# Side-chain swaps in a minibinder against a bacterial 5'-deoxynucleotidase

The binder covered a surface of a bacterial 5'-deoxynucleotidase made of several helices and their adjoining loops, where nonpolar side chains lay among exposed backbone groups and charged residues. The binder itself had 68 residues and met this surface mainly through two helices. All structures and binding effects described here were predicted by computation rather than measured in a laboratory.

Target sequence: MSEATDALLQVLLQANRLKVTPRGGWAVRGLTDVESVADHSFGVAFIALVLAETLDEPVDRAKLLAIALLHDLPESVLTDIPTPALRYFPSGAKREAEMKALTEVLEGVPFASRFRAWWQEFEDRTSVEGRLVRDADRLELLLQAYVYERTTANRYLEEFWAGQEGRPFEFPISQQLFERLLALRHKR

Starting binder sequence: QRMTRGAQNYLQNLQRVLAMFERRAAALEAEGDEDQAEELEYRRAMAQFYRAYIPQFLEQQREIMEDQ

Co-folded model of the target and the binder:
Amino acid sequence: MSEATDALLQVLLQANRLKVTPRGGWAVRGLTDVESVADHSFGVAFIALVLAETLDEPVDRAKLLAIALLHDLPESVLTDIPTPALRYFPSGAKREAEMKALTEVLEGVPFASRFRAWWQEFEDRTSVEGRLVRDADRLELLLQAYVYERTTANRYLEEFWAGQEGRPFEFPISQQLFERLLALRHKR
Amino acid sequence: QRMTRGAQNYLQNLQRVLAMFERRAAALEAEGDEDQAEELEYRRAMAQFYRAYIPQFLEQQREIMEDQ
């Protein structure tokens, strides 16, 4: 078995850990059967694809879906660090930790630079694909919160909705979807 | 009076990550390579973050269970 093949296998095994990495935001708020980071990443990919279909500008859909799959890959090393925990991180420390984790996961593969660049497009909002995944990531959280509120008696999810104040989405369609979702939430 | 399954699984993940950074820092200390001082500081800082957060997570879970 070549060392190159071993490196590929390690990337695949590390990504598989996302299927058992719980979403920290739900876990810290008393939800029993918390979705995985992999479940979230599927939701992000699907929403991003839907958003892309609404745009009149070119979107590289292969790159879009790759960014969605990669955007939380560092959490296979670090777990999902929820927003309330960020006060224990100095400014910029989480990004540094995620960059180091991503480098570790991709060690030894020839496409490491490409995957890192795609991850950076998400982090820095530097492409239409990166910005679409950014919007999809925010919408996926809210969609999941809405579903949890309707299927459980959980009362600890309000801050996800309040946290959207003053934070416009990158694309008008994303903002419209958020406003419609918020209207549905207010009806109960 | 137990934490939810989700909270228990998340705690295990926090503890795994803490142990990982502690082991990696200990290994680097044992090597004594001065060229790795920044990496050692990084590993220690990450361990400190998870070590500080775990008690706060547990207190939050205690409050949720009391609210039940």
């Amino acid at each position: 078995m070549s060392e190159a093949t071993d490196a590929l296998l390690q990337v695949l095994l590390q990504a598989n850990r996302l299927k058992v990495t719980p979403r920290g935001g739900w876990a810290v708020r008393g939800l029993t059967d918390v979705e995985s980071v992999a479940d979230h990443s599927f939701g992000v990919a699907f929403i991003a694809l839907v958003l892309a279909e609404t745009l009149d500008e070119p979107v590289d859909r292969a790159k879009l879906l790759a960014i969605a799959l990669l955007h939380d890959l560092p959490e296979s090393v670090l777990t999902d660090i929820p927003t309330p925990a960020l006060r224990y991180f100095p400014s910029g420390a989480k990004r540094e930790a995620e960059m180091k984790a991503l480098t570790e996961v991709l060690e030894g593969v020839p496409f490491a630079s490409r995957f890192r660049a795609w991850w950076q497009e998400f982090e820095d909002r530097t492409s239409v694909e990166g910005r679409l995944v950014r919007d999809a990531d925010r919408l996926e959280l809210l969609l999941q919160a809405y579903v949890y509120e309707r299927t459980t008696a959980n009362r600890y999810l309000e801050e996800f909705w309040a946290g959207q104040e003053g934070r416009p989405f990158e694309f008008p369609i994303s903002q419209q979807l958020f406003e419609r979702l918020l209207a549905l939430r207010h009806k109960r | 009076q137990r934490m939810t399954r989700g909270a228990q699984n998340y705690l295990q993940n926090l503890q795994r990550v803490l142990a990982m950074f502690e082991r990696r820092a200990a290994a680097l200390e044992a090597e004594g390579d001065e060229d790795q001082a920044e990496e050692l500081e990084y590993r220690r800082a990450m361990a400190q973050f998870y070590r500080a957060y775990i008690p706060q997570f547990l207190e939050q879970q205690r409050e949720i269970m009391e609210d039940q």

Each mutant was made from, and compared with, the running best, which at first was the starting design.

## F21M and Y50K

F21M with Y50K on the binder sent predicted binding far below that of the running best. Binder Phe21 had rested against target Leu78, while binder Tyr50 hydrogen-bonded to that leucine's backbone. The mutant could not be placed reliably on the target, so its contacts were unknown. Removing both rings and bringing a charge near a nonpolar residue may have disrupted a shared anchor.

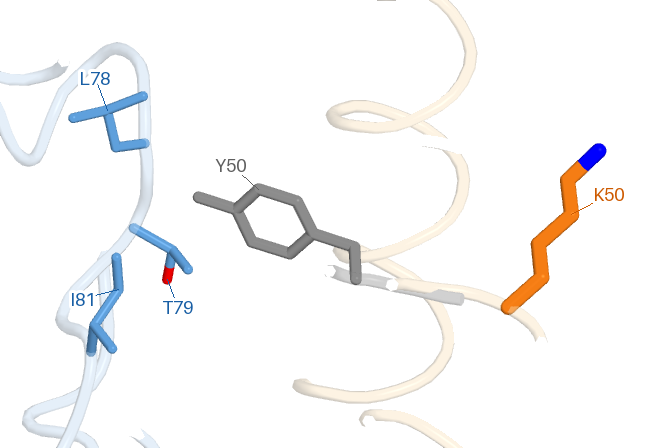
Y50K, with the mutant laid onto the earlier pose, showing the old side chain in gray, the new in orange, and target Leu78, Thr79 and Ile81 in blue. Throughout, dashed lines are the polar contacts of just the one model drawn; the description keeps to bonds found in a majority of the models.

## A7V and R24Y

The mutant assessed here was A7V with R24Y, and its modelled binding was weaker than that of the running best. Binder Val7 reached target Gly30, whereas alanine had only grazed target Ala27. Binder Tyr24 replaced the salt bridge to target Glu104 with a hydrogen bond, and the bridge from binder Arg5 to target Asp33 also disappeared. The added packing apparently did not repay these losses.

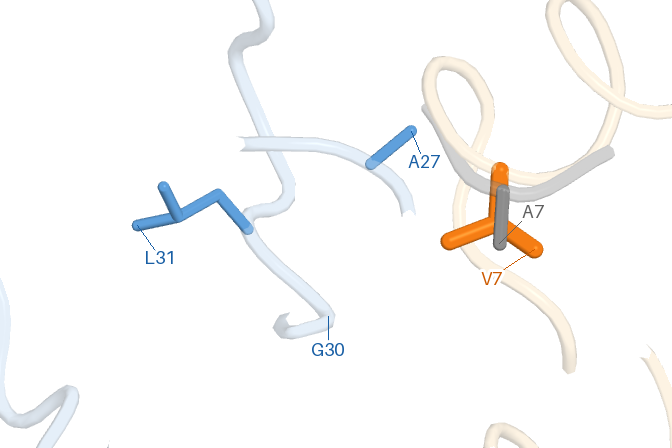
A7V beside target Ala27, Gly30 and Leu31.

## L14K and R24S

With L14K and R24S, predicted binding suffered badly. Binder Leu14 had scarcely met target Thr79, whereas Lys14 hydrogen-bonded to it and to the backbone of target Asp80. However, binder Tyr10 lost its own bond to that backbone, binder Val17 left target Leu78 and Thr79, and the short Ser24 gave up the bridge to target Glu104. The lysine may have made its bonds at its neighbours' expense.

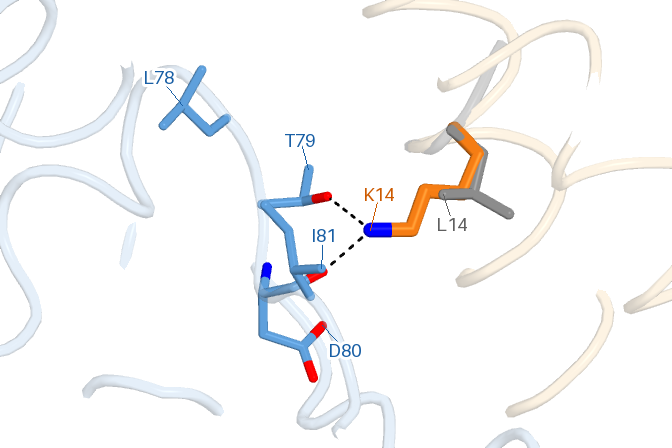
L14K beside target Leu78, Thr79, Asp80 and Ile81.

## Y10E and R16W

In mutant Y10E with R16W, computed target binding was greatly diminished. Binder Tyr10 had lain against target Pro22, Gly24, Ala27 and Val28 and bonded to the Asp80 backbone; glutamate kept only Pro22 and Ala27. Binder Trp16 packed against target Arg17 and removed a close pairing of positive charges. Since that change looked favorable, the missing tyrosine was the likelier cause.

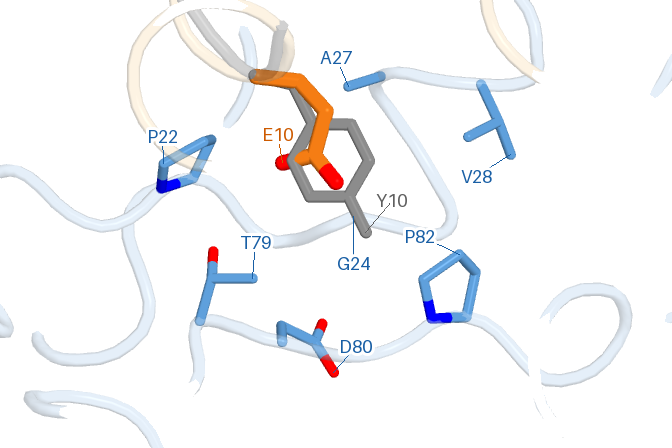
Y10E among target Pro22, Gly24, Ala27, Val28 and Asp80.

## R16H and V17I

R16H with V17I on the binder brought predicted binding down from the running best. Binder His16 eased the charge repulsion with target Arg17 but hardly reached it, and Ile17 retained valine's contacts with target Leu78 and Thr79. Binder Tyr10 and Asn13 gained contacts with Thr79, while those with target Thr32, Val77 and Glu104 thinned or vanished. The bulkier isoleucine may have nudged the first helix.

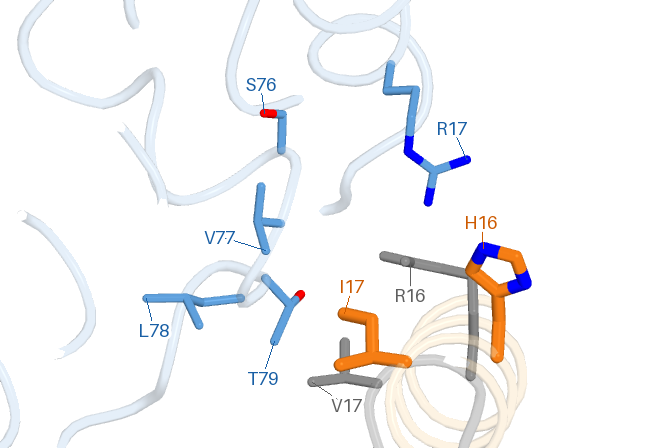
V17I and R16H near target Arg17, Val77, Leu78 and Thr79.

## M20F and Y42Q

For the M20F and Y42Q mutant, binding was expected to be weaker than that of the running best. Binder Phe20 only brushed target Val77, where the flexible methionine had packed. Binder Gln42 lost tyrosine's packing against target Ala97 and Lys100, and binder Glu39 lost its salt bridge to that lysine. A ring at position 42 may help hold the lysine in place.

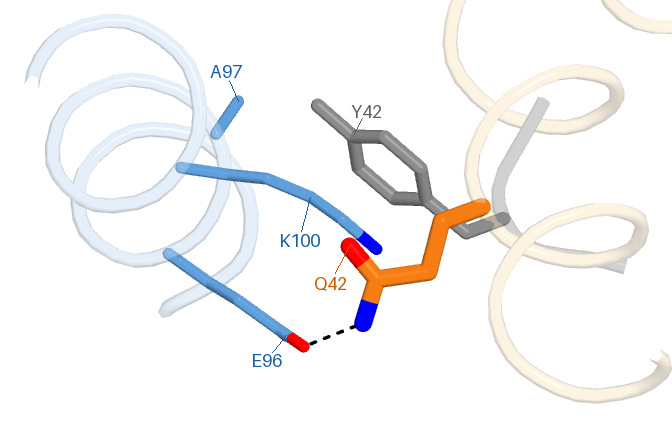
Y42Q beside target Glu96, Ala97 and Lys100.

## G6K and F21M

As for G6K with F21M, modelled binding suffered severely. Binder Gly6 had formed a backbone-to-backbone hydrogen bond with target Thr32, and binder Phe21 had covered target Leu78. No dependable bound arrangement emerged for the mutant. Such a close backbone approach probably left little room for lysine, although F21M could also have been responsible.

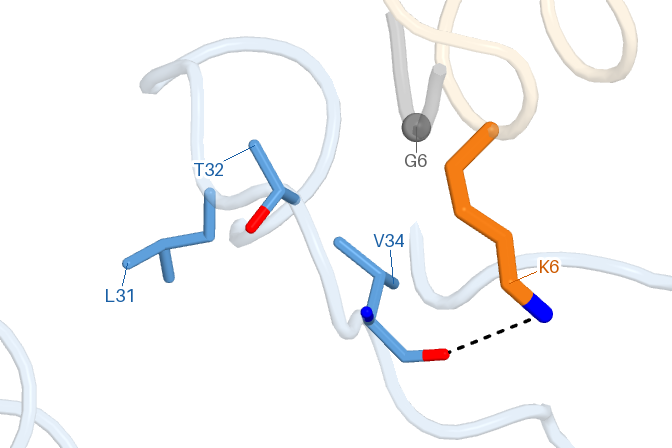
G6K beside target Leu31, Thr32 and Val34.

## M20Q and Q60L

In mutant M20Q with Q60L, predicted target binding was roughly preserved, and the running best was unchanged. Binder Leu60 traded a hydrogen bond to the backbone of target Val28 for nonpolar contact with that residue, while binder Gln20 largely withdrew from target Val77. Binder Asn13 gained contacts with target Pro22 and Thr79, but binder Val17 left Thr79 and Arg24 lost its salt bridge. Gains and losses seemingly cancelled.

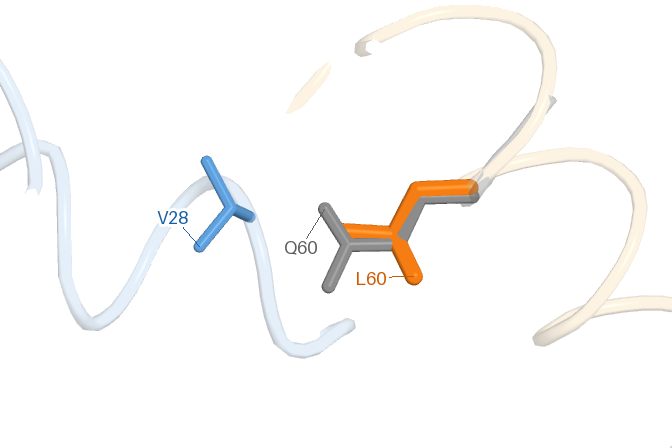
Q60L beside target Val28.

## G6Q and M20G

G6Q with M20G on the binder drove computed binding sharply down from the running best. Binder Gln6 touched target Val34 but lacked glycine's backbone bond to target Thr32. Binder Gly20 made no lasting contact in place of methionine's with target Val77, and the bridge to target Glu104 was lost. Crowding at position 6 and a helix-loosening glycine at position 20 were both plausible causes.

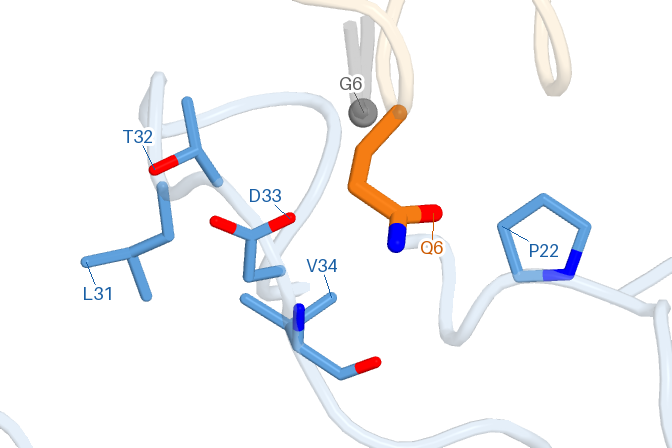
G6Q near target Leu31, Thr32, Asp33 and Val34.

## Y10A and F57T

Assessed next was Y10A with F57T, whose predicted binding was far weaker than that of the running best. Both binder rings had contacted target Val28, and Tyr10 had also spanned target Pro22, Gly24, Ala27 and Asp80. The mutant's position on the target was too uncertain to assign contacts. Two small side chains presumably could not fill the space the rings had occupied.

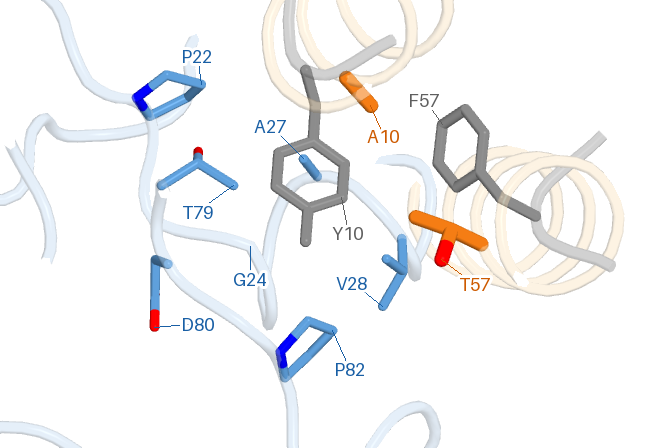
Y10A and F57T, laid onto the earlier pose, near target Pro22, Gly24, Ala27, Val28 and Asp80.

## N13Y and F49M

In the case of N13Y with F49M, expected binding suffered heavily. Binder Tyr13 improved on asparagine's marginal contacts, packing against target Val20 and Pro22 and bonding to the Val20 backbone. Binder Met49 kept target Phe89 and reached Pro90, but abandoned Ile81 and Tyr88; the bridge to target Glu104 also went. Losing a ring from this hydrophobic cluster may have outweighed the gains, though bulk at position 13 could have contributed.

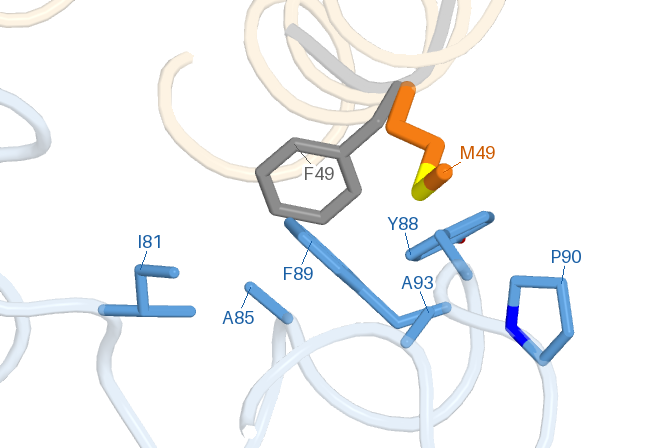
F49M among target Ile81, Ala85, Tyr88, Phe89 and Pro90.

## N9H and Y42H

In mutant N9H with Y42H, predicted target binding was enhanced, and both swaps were carried forward in a new running best. Binder Asn9 had only skimmed target Pro22, whereas His9 packed against target Val20 and Pro22 and hydrogen-bonded to the Val20 backbone. Binder His42 retained tyrosine's contacts with target Ala97 and Lys100. The contacts suggested a gain at position 9, where histidine offered both a flat face and a polar nitrogen, but neither swap was tested alone.

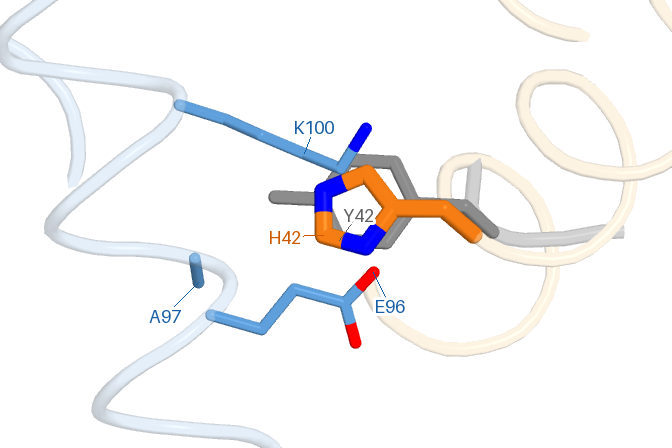
Y42H beside target Glu96, Ala97 and Lys100.

## Q56M and I64H

Q56M with I64H on the binder lowered modelled binding relative to the running best. Binder Met56 still lay against target Tyr88 but lacked glutamine's hydrogen bond to it. Binder His64 kept target Arg29 and Tyr156, lost Gly30 and bonded to the Val28 backbone, while binder Gln61 gained a bond to the target Ala27 backbone. These mixed changes did not clearly explain the decline.

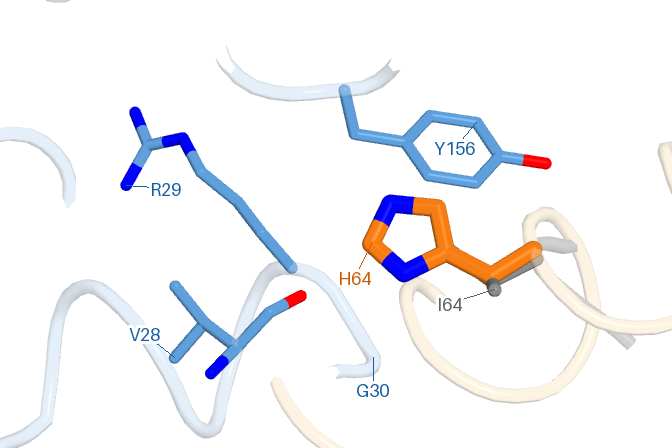
I64H beside target Val28, Arg29, Gly30 and Tyr156.

## T4S and H42Y

For T4S with H42Y, computed binding was on par with that of the running best, and neither swap was kept. Binder Ser4 preserved threonine's bond to the backbone of target Leu31 but lost its packing along Gly30, Leu31 and Thr32. Binder Tyr42 met target Ala97 and Lys100 just as histidine had. Unless the swaps offset each other, the two rings were about equivalent, which again pointed to His9 for the earlier gain.

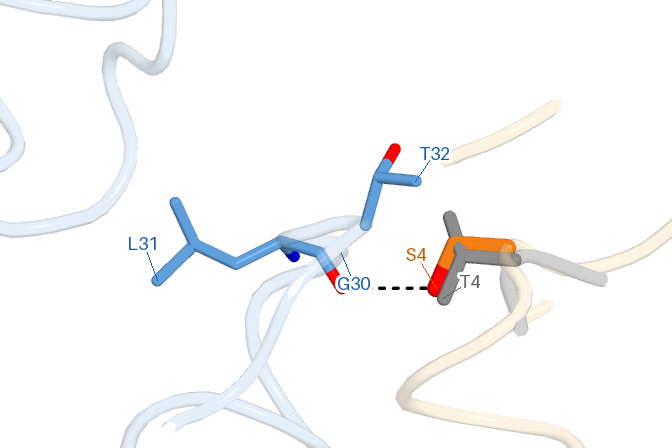
T4S beside target Gly30, Leu31 and Thr32.

## R24Y and Q68I

With R24Y and Q68I, predicted binding suffered. Binder Tyr24 made only glancing contact with target Glu104, arginine's former salt-bridge partner, and binder Gln56 lost its hydrogen bond to target Tyr88. The binder's terminal Ile68, like the glutamine before it, hardly engaged target Tyr156. The lost polar interactions were therefore the more likely explanation.

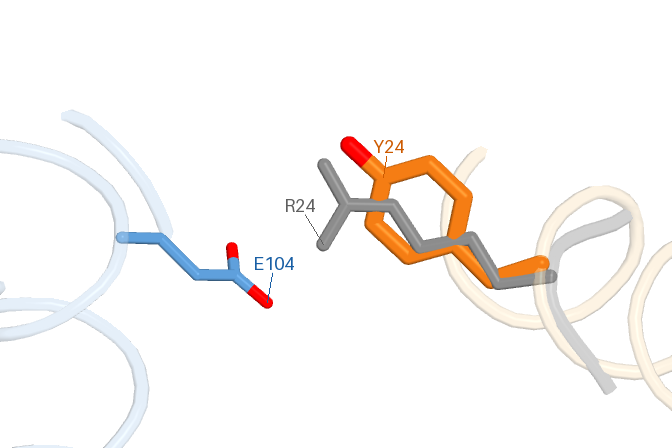
R24Y beside target Glu104.

## T4S and H9Q

In mutant T4S with H9Q, modelled target binding was diminished. Binder Ser4 kept the bond to target Leu31 but packed only against Thr32. Binder Gln9 retained histidine's bond to the target Val20 backbone and its contact with Pro22, yet no longer packed against Val20. Because T4S had been tolerated alongside H42Y, the histidine ring probably supplied something beyond its hydrogen bond.

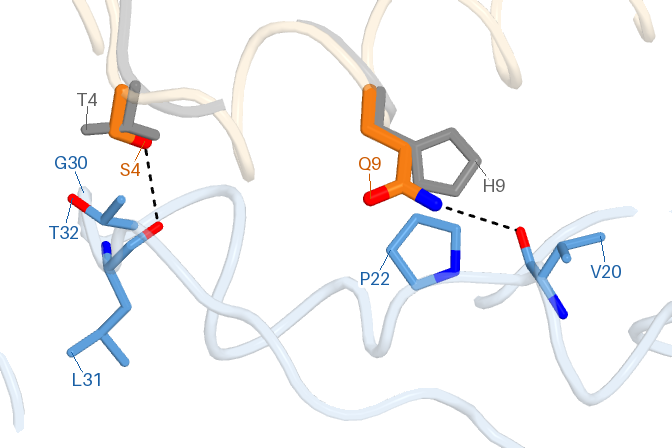
T4S and H9Q near target Val20, Pro22, Gly30, Leu31 and Thr32.

## N13S and Y53W

N13S with Y53W on the binder raised predicted binding above the running best, and both swaps were kept. Binder Ser13 packed against target Pro22 and hydrogen-bonded to Thr79, both of which asparagine had only brushed. Binder Trp53 kept tyrosine's contacts with target Ala85 and Tyr88 and added Val28 and Pro84, although binder Tyr10 lost its packing against Val28 and Asp80. A small polar group at one site and a broader ring at the other may both have improved the fit.

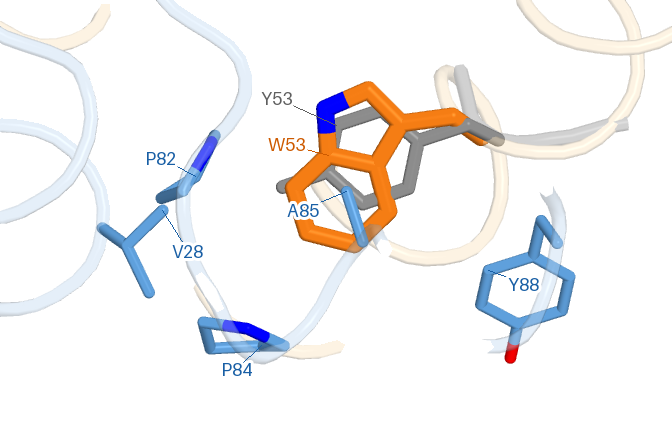
Y53W among target Val28, Pro82, Pro84, Ala85 and Tyr88.

## The final design and the target's preferences

The best design overall carried N9H, N13S, Y42H and Y53W. It was predicted to bind far better than the starting design, and its interface was modelled with confidence.

Final binder sequence: QRMTRGAQHYLQSLQRVLAMFERRAAALEAEGDEDQAEELEHRRAMAQFYRAWIPQFLEQQREIMEDQ

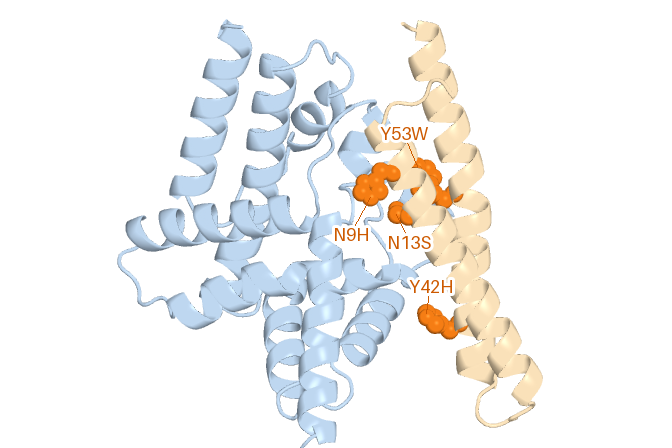
The whole final complex, with the target pale blue, the binder pale orange, and the N9H, N13S, Y42H and Y53W side chains as orange spheres.

Because swaps came in pairs, preferences at single positions remained inferences. The predictions favored an aromatic core on the binder: Tyr10 between target Pro22 and Asp80, Phe21 and Tyr50 at target Leu78, Phe49 and Trp53 around target Tyr88, and Phe57 on target Val28. Around this core they favored glycine at binder position 6 for a close backbone approach, a hydrogen-bonding ring at 9, a small polar residue at 13, and either histidine or tyrosine at 42.

At the edges, the favored designs paired binder Arg5, Arg24 and Glu39 with target Asp33, Glu104 and Lys100, and kept the hydrogen bond from binder Gln56 to target Tyr88, although one mutant lost the Glu104 bridge at no net cost. Binder positions 4, 20 and 60 tolerated some change. The predictions argued against replacing core rings with small, flexible or charged side chains, adding a long side chain at 6, placing lysine at 14, or removing the arginine at 24. They favored new contacts that left the aromatic core and its bonds to the target backbone in place.